# Reshaping a Nanobody Against a Pogseptimavirus Phosphohydrolase

Our target was a phosphohydrolase from Pogseptimavirus, with this sequence: MKKEKLAELVARGAHKGQKYGGYDYDYHLEMVVGMARFLYPESPKLGLILQGCWLHDVVEDTDLSLDDLRDMGFHHEVVKAVSLVTKDEKYVKDKHFLYLASIAQDNLAFKVKVADTMANLQQNVREGNYSGVRKYTIQLKELHEAKSQRSTHV

We began with this nanobody, numbered sequentially along the chain: EVQLVESGGGLVQAGGFLRLSCELRGSTSSLRLMAWFRQAPGKEREFVAGMKVREYYAEFVKGRFTISRDNAKSTVYLQMSSLKPEDTAIYFCARRSLSGYIYRPEGYEYWGRGTQVTVSS

A model of the two together, with the target as the first chain:
């Protein structure tokens, strides 16, 4: 089985019963993966990006651990990207930019997070949820700022 | 400030039982990030048991130890049975970041002072 298909099956199974607004969580995952295909169609690492997109919330929102992903045989770059996009409690409150800065230092994690952020922004635009639109617009801006510079703000 | 306080160590005969406790103080965070490590004299600190929703065990445990938690008491336990002299070590409670590996000590940000377990032959 190709690792892209494995990542999809693992993510769908792990998120079973979870919701994204009025939709099954699979809807969100499909949006993020589709966004990554749109953003990075010529990337030589597209396969790894898509795996990261499928798996991006499994450690944060499910019973799976990074150890489980490694034991399933996912490439270390994918496991690292999932680790980086998993938001630790220490990044709550005024430390969100440090979280984004840690992501921006890794090319794969950055691309996964951009795809995730843009998918969420798109959905909030569709729903007319202005607070969500503002949130993800700011996040996208901050993510690119962190990519272009060293974070010293916190 | 997060503090981890181990208790329950002591001297026990081979084949015996012991229950270690680790109280998490200064945080309302989930106990799902907790684990037990041990260090014998002259050896490196090694993983014993940890958790997320499910439990994770080192191979040498082979069903002899059980990790559990009591959220109301903010306490994690290590129930040890069929103890062997090789289990003699200082046992440490530790708490990892969510983005850390369960089996690897590098992902653990907070450590207790440890409690001595001595198993006599």
């Amino acid at each position: 089985m190709k690792k892209e298909k494995l990542a999809e099956l693992v993510a769908r199974g792990a998120h079973k019963g979870q919701k994204y607004g009025g939709y099954d969580y699979d809807y969100h995952l499909e949006m993020v993966v589709g966004m990554a295909r749109f953003l990075y169609p010529e990337s030589p690492k597209l396969g790894l990006i898509l795996q990261g997109c499928w798996l991006h919330d499994v450690v944060e929102d499910t019973d799976l651990s990074l150890d489980d992903l490694r034991d399933m045989g996912f490439h270390h770059e994918v496991v690292k990207a999932v680790s980086l996009v998993t938001k630790d409690e220490k990044y709550v409150k005024d430390k969100h930019f440090l979280y984004l800065a840690s992501i921006a230092q890794d090319n794969l994690a950055f691309k996964v997070k951009v795809a995730d952020t843009m998918a969420n922004l798109q959905q909030n635009v569709r729903e007319g949820n202005y607070s969500g639109v503002r949130k993800y617009t700011i996040q996208l801006k901050e993510l690119h700022e962190a990519k272009s510079q060293r974070s010293t703000h916190v | 400030e997060v503090q981890l306080v181990e208790s329950g160590g002591g001297l026990v005969q081979a084949g015996g039982f012991l229950r270690l406790s680790c109280e998490l103080r200064g945080s309302t965070s989930s106990l799902r990030l907790m684990a037990w490590f041990r260090q014998a004299p002259g050896k490196e600190r090694e993983f014993v048991a940890g958790m997320k929703v499910r439990e994770y065990y080192a191979e040498f445990v082979k069903g002899r130890f059980t990790i559990s938690r009591d959220n109301a008491k903010s306490t994690v336990y290590l129930q040890m049975s069929s103890l062997k002299p090789e289990d003699t070590a200082i046992y440490f409670c530790a708490r990892r970041s969510l983005s850390g590996y369960i089996y690897r000590p590098e992902g653990y940000e907070y450590w207790g002072r440890g409690t001595q377990v001595t198993v006599s032959s």

Every structure and outcome you will meet here was predicted by computer, and none was measured.

## CDR2 and CDR3 beside the target's aspartates

Let's begin in CDR2 with Y56A, which ranked far lower than the starting design. The binder's Tyr56 had hydrogen-bonded to the target's Ser65 and Asp68 while resting against that aspartate. With alanine there, the nanobody could not be placed reliably on the target. A methyl group has neither the reach nor the polar tip of tyrosine, and this position probably needed both.

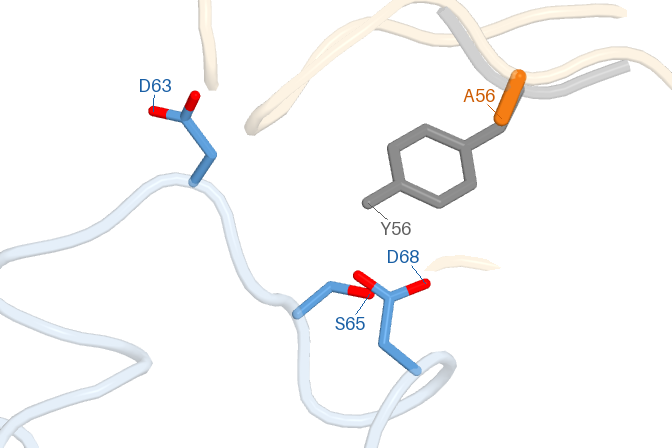
Y56A overlaid on the earlier pose, with the old side chain gray, the new one orange, and target residues Asp63, Ser65 and Asp68 blue. Here and below, any dashes link polar atoms that lie close in one sampled model; a bond that most other predictions lack is treated as absent in the text.

Round two brought S97P in CDR3, and it ranked higher. The binder's Ser97 had only grazed the target's Asp88, whereas proline settled against it. An unfavorable approach between the binder's Glu109 and that same aspartate, both negative, also disappeared. Proline restricts the backbone, so it may have steadied the loop as well as adding contact. This variant became the working design.

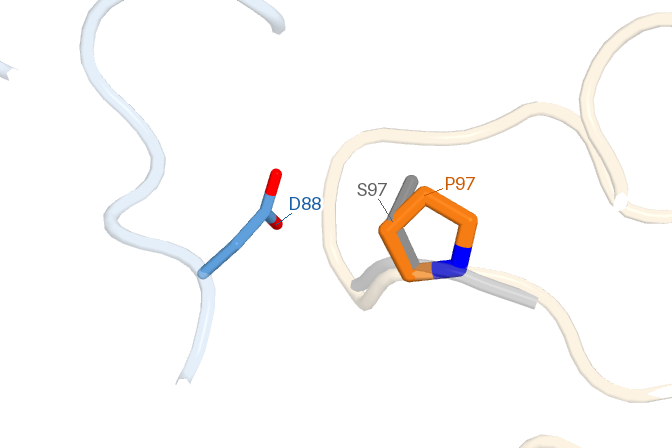
S97P beside the target's Asp88.

Back in CDR2, Y56R ranked higher than that design. Tyrosine's hydrogen bonds to the target's Ser65 and Asp68 gave way to salt bridges with Asp63 and Asp68, plus a hydrogen bond to the Asp63 backbone. The binder's Val53 and Arg54 also gained backbone hydrogen bonds to Asp63.

There were costs, since the binder's Arg54 and Glu109 lost their salt bridges to the target's Asp68 and Lys90, respectively, and its Tyr101 came away from the target's Val79. A long, positive side chain between the aspartates apparently outweighed them. The working design now carried both S97P and Y56R.

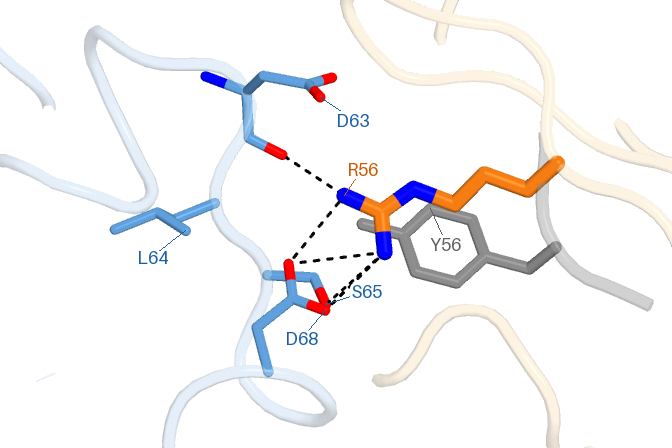
Y56R with target residues Asp63, Leu64, Ser65 and Asp68.

At the same position, R56N ranked far lower. Where arginine had bridged the target's Asp63 and Asp68, asparagine found no lasting partner, and the binder's Lys52 stopped lying against the target's Val59, Asp63 and Leu64. Asparagine can donate hydrogen bonds, but it is short and neutral. Alongside the alanine result, this suggested that reach mattered, and arginine stayed.

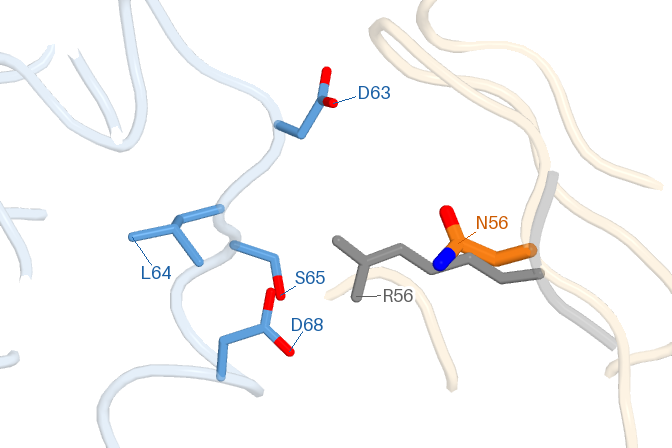
R56N with target residues Asp63, Leu64, Ser65 and Asp68.

## The middle of CDR3

In round five, G100T ranked far below the working design. The binder's Gly100 had just brushed the target's Leu66, and threonine just brushed Ser65 instead, so the contacts did not explain the drop. One possibility is that the loop needed a backbone shape or a tight clearance that glycine allows and a branched side chain does not.

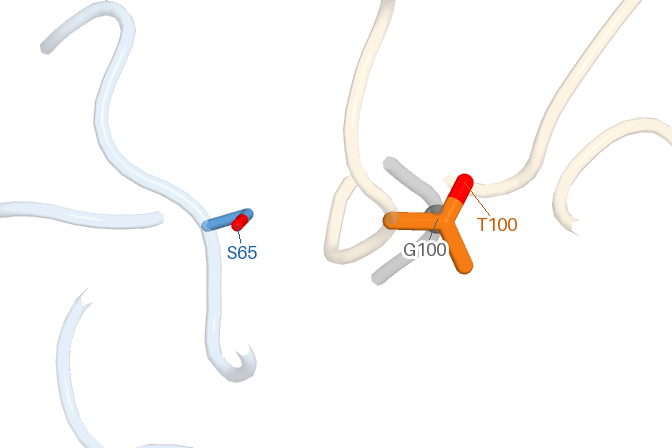
G100T near the target's Ser65, with the old binder overlaid on the new pose.

One residue along, Y101G also ranked far lower. The binder's Tyr101 had lain against the target's Leu66 and Asp67 and hydrogen-bonded to Arg70. Glycine offered no side chain for either job, and no dependable complex emerged. The lost surface was a likely cause, although a floppier loop could have contributed.

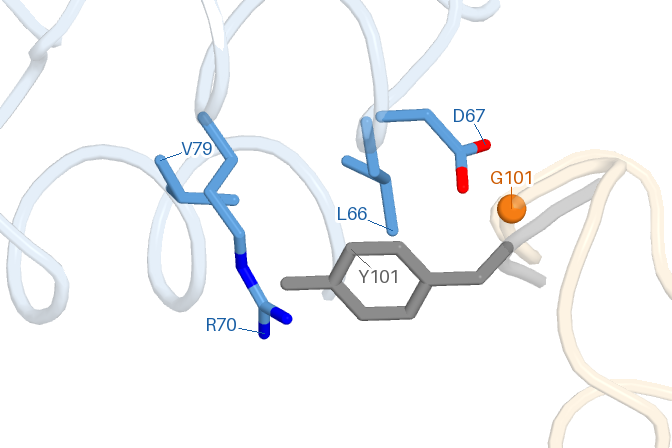
Y101G overlaid on the earlier pose, with target residues Leu66, Asp67, Arg70 and Val79.

Next came I102V, which ranked lower. Valine preserved the backbone hydrogen bond from the binder's position 102 to the target's Asp67, but lost isoleucine's contact with Ser65. The binder's Lys52 also drew away from the target's Val59 and Leu64. Notice that the side chain shrank by a single carbon, yet the effect seemed to spread to a neighboring loop.

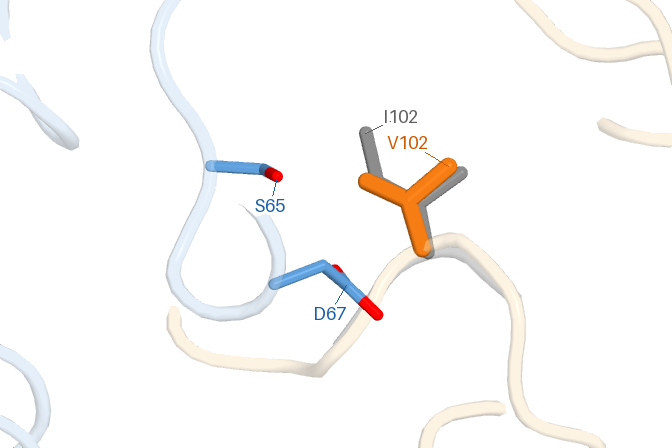
I102V beside the target's Ser65 and Asp67.

With L98P, the nanobody ranked far lower. Its Leu98 had nestled against the target's Glu60 and Thr86 while its backbone hydrogen-bonded to Asp88, and the proline variant had no trustworthy placement. Proline lacks both leucine's reach and a backbone amide hydrogen, and either could have mattered. A residue that had helped at position 97 thus did harm right next door.

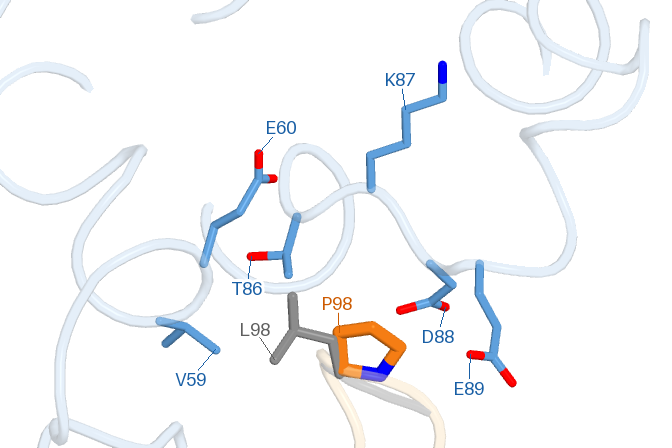
L98P overlaid on the earlier pose, among target residues including Glu60, Thr86 and Asp88.

Round nine tried Y101R, and the result ranked far lower. Tyrosine's contacts with the target's Leu66, Asp67 and Arg70 gave way to an uncertain pose. You might have expected arginine to suit Asp67, given what happened in CDR2. But this patch also held a hydrophobic leucine and a positive arginine, which plausibly made it a poor home for a cation.

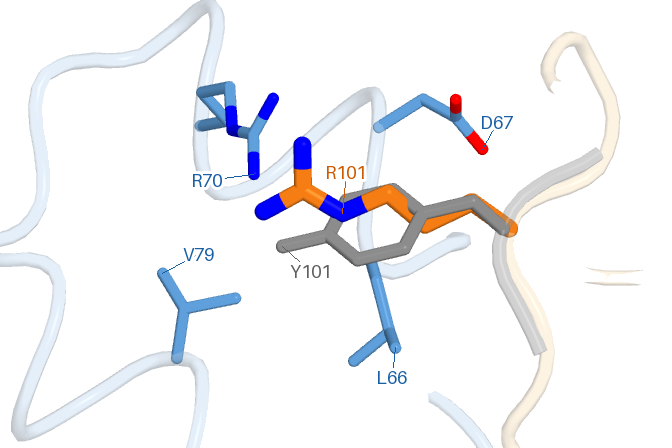
Y101R overlaid on the earlier pose, with target residues Leu66, Asp67, Arg70 and Val79.

The substitution L98E ranked far lower too. Leucine had covered the target's Glu60 and Thr86 with a nonpolar side chain, and with glutamate the prediction settled on no clear arrangement. In the old pose, the new carboxylate would have sat near the target's Glu60 and Asp88, so charge repulsion and the cost of shedding water were reasonable suspects.

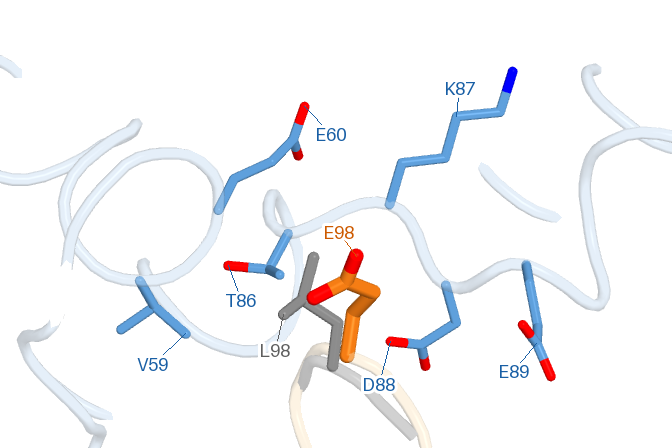
L98E overlaid on the earlier pose, among target residues including Glu60, Thr86 and Asp88.

Glutamate at the preceding position, P97E, likewise ranked far below the working design. The binder's Pro97 had leaned on the target's Asp88, and its replacement left the complex poorly defined. The substitution removed the ring's restraint and brought a negative charge toward the target's Asp88 and Glu89. Either might have hurt, and this round could not separate them.

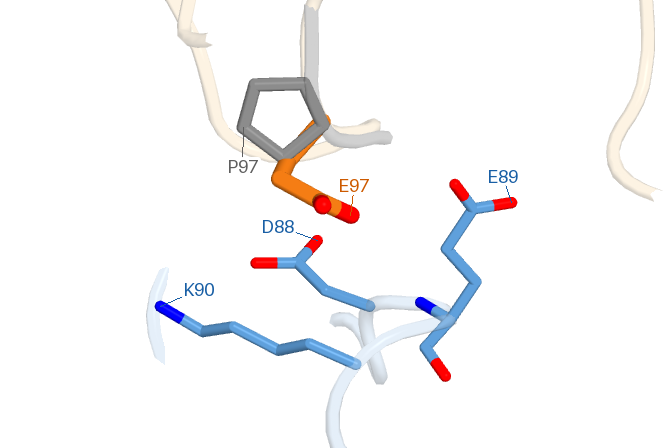
P97E overlaid on the earlier pose, with target residues Asp88, Glu89 and Lys90.

In round twelve, Y101I ranked far lower. Isoleucine still touched the target's Asp67, but tyrosine's contact with Leu66 and hydrogen bond to Arg70 were gone. The binder's Ser99 also lost its backbone hydrogen bond to the target's Ser83, and the binder's Lys52 eased off the target's Val59 and Leu64. Hydrophobic bulk alone apparently could not replace a long, flat ring with a polar tip.

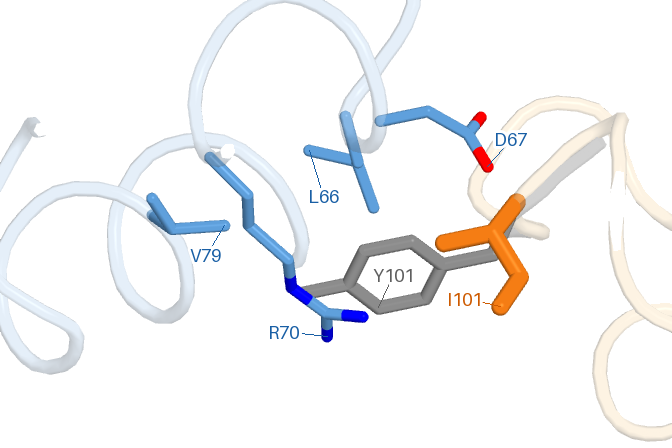
Y101I with target residues Leu66, Asp67, Arg70 and Val79.

## CDR2 against the target's backbone

Over in CDR2, K52Y ranked far lower. The binder's Lys52 had hydrogen-bonded to the target's backbone at Val59, Thr62 and Leu64, and lay along Val59, Asp63, Leu64 and Ser65. Tyrosine kept the bonds to Val59 and Leu64, but missed Thr62 and rested only on Asp63. The binder's Val53 and Arg54 lost their backbone hydrogen bonds to Asp63 as well.

Lysine's flexible chain ends in an ammonium group that can serve several carbonyl oxygens at once. A rigid ring with a hydroxyl was probably a poor imitation.

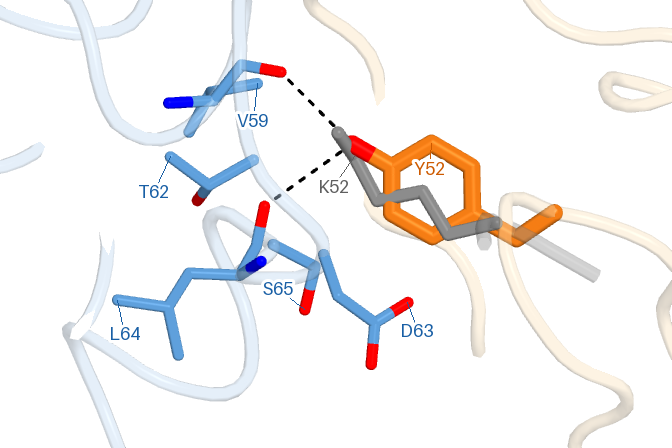
K52Y with target residues Val59, Thr62, Asp63, Leu64 and Ser65.

## CDR3 across the target's helices and loops

Returning to CDR3, Y101K ranked far lower than the working design. Tyrosine had spanned the target's Leu66, Asp67 and Arg70, whereas lysine yielded no convincing pose. As with arginine here, the likely trouble was the loss of the aromatic ring, perhaps compounded by a positive charge near the target's Arg70.

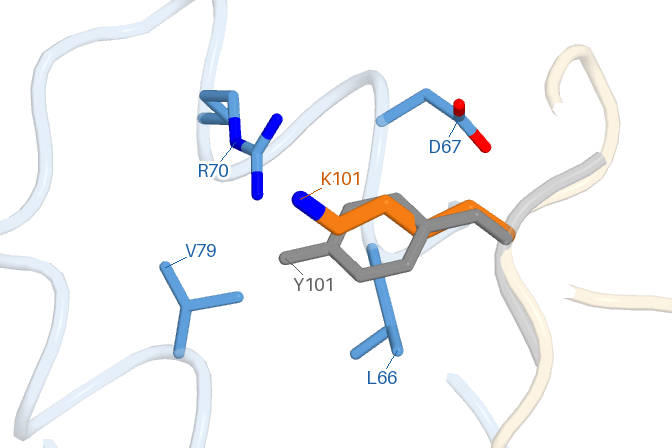
Y101K overlaid on the earlier pose, with target residues Leu66, Asp67, Arg70 and Val79.

Round fifteen, L98A, ranked lower. Alanine retained the backbone hydrogen bond to the target's Asp88 but no longer reached Glu60 or Thr86. That made it a useful comparison: because the backbone bond survived, the drop suggested that leucine's side chain made a contribution of its own.

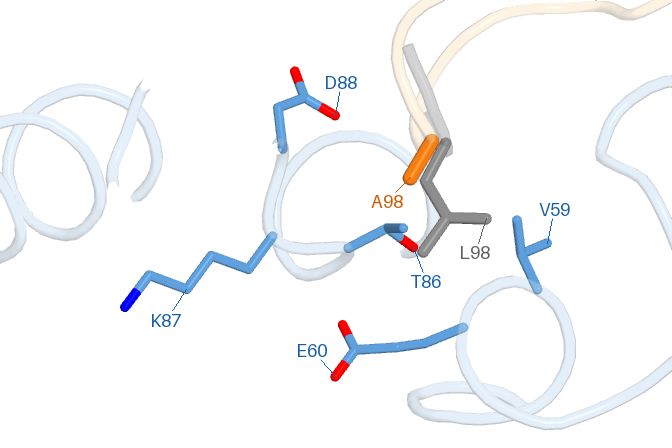
L98A among target residues including Glu60, Thr86 and Asp88.

Then P97S restored the original serine, and it ranked lower. Proline's snug contact with the target's Asp88 faded to a glancing one, reversing round two. So proline's advantage held with Arg56 present in the binder. Serine also cost less than glutamate had, which hinted that glutamate's problem went beyond the missing ring.

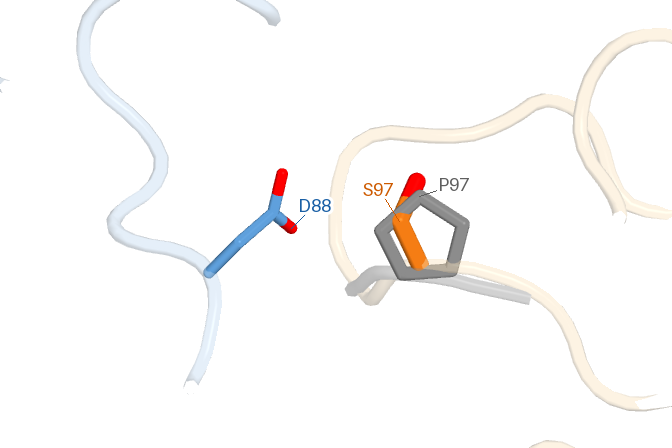
P97S beside the target's Asp88.

For L98N, the ranking was far lower. Asparagine is close to leucine in size, yet leucine's fit against the target's Glu60 and Thr86 was replaced by no reliable placement at all. Since little alanine had been better tolerated, a polar group seemed more damaging here than an empty space, perhaps because it lacked suitable hydrogen-bonding partners.

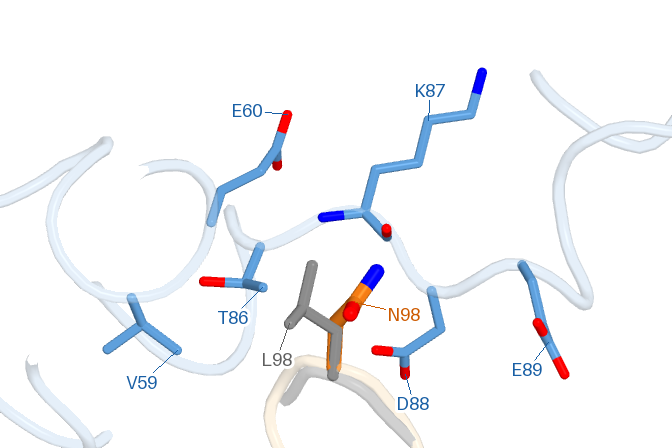
L98N overlaid on the earlier pose, among target residues including Glu60, Thr86 and Asp88.

Further along the loop, I102K ranked far lower. Lysine kept isoleucine's contact with the target's Ser65 and the backbone hydrogen bond to Asp67, and even added a bond to the Asp63 backbone. However, the binder's Arg56 lost its own bond to that backbone, and the binder's Lys52 no longer pressed against the target's Val59 and Leu64. The new lysine may have competed with CDR2 for a spot already well supplied with positive charge.

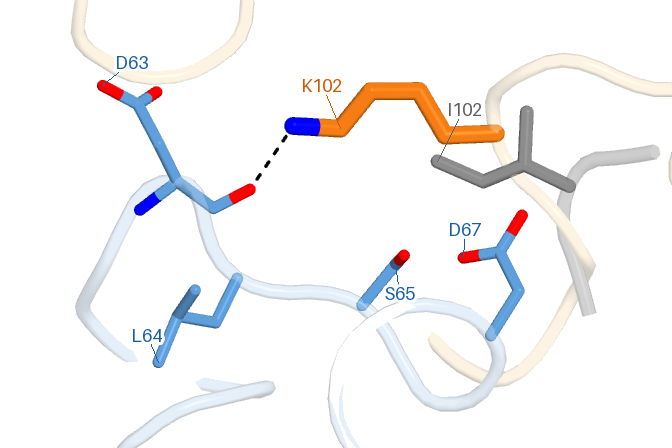
I102K with target residues Asp63, Leu64, Ser65 and Asp67.

## The interface as a whole

The best design overall was the working design from round three, which carried S97P and Y56R. It ranked far higher than the starting nanobody, and its interface was predicted with confidence.

Here is its sequence: EVQLVESGGGLVQAGGFLRLSCELRGSTSSLRLMAWFRQAPGKEREFVAGMKVRERYAEFVKGRFTISRDNAKSTVYLQMSSLKPEDTAIYFCARRPLSGYIYRPEGYEYWGRGTQVTVSS

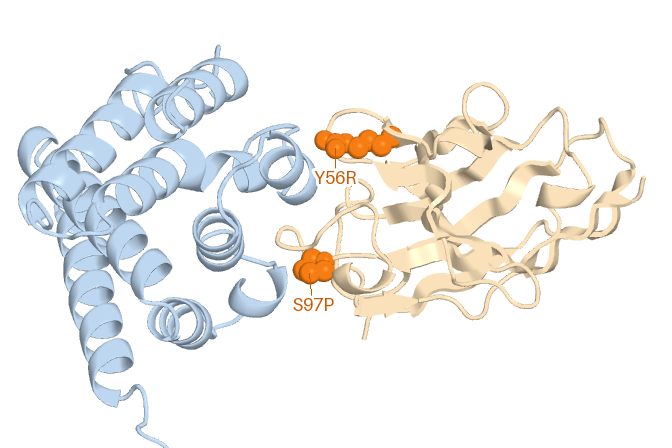
The whole final complex, with the target pale blue, the binder pale orange, and the S97P and Y56R side chains as orange spheres.

So what did this target want from a binder? In CDR2, the predictions favored long, positive side chains: Lys52 to engage the target's backbone at Val59, Thr62 and Leu64, and Arg56 to bridge its Asp63 and Asp68. The binder's Val53 and Arg54 supported that contact with Asp63, though they were never varied.

In CDR3, the predictions favored a close fit. That meant proline at 97 against the target's Asp88, a sizeable nonpolar leucine at 98 over Glu60 and Thr86, and glycine at 100. It also meant tyrosine's ring and hydroxyl at 101 across the target's Leu66, Asp67 and Arg70, and isoleucine at 102 against Ser65. The binder's Arg95, Ser99 and Tyr103 made contacts too, but their importance went untested.

The predictions disfavored short side chains at binder position 56, tyrosine at 52, glutamate at 97, polar residues or proline at 98, trimming 98 or 102, and every replacement tried at 100 and 101. And although the site was rich in acidic residues, added positive charge was favored only at position 56, and was something to avoid at 101 and 102.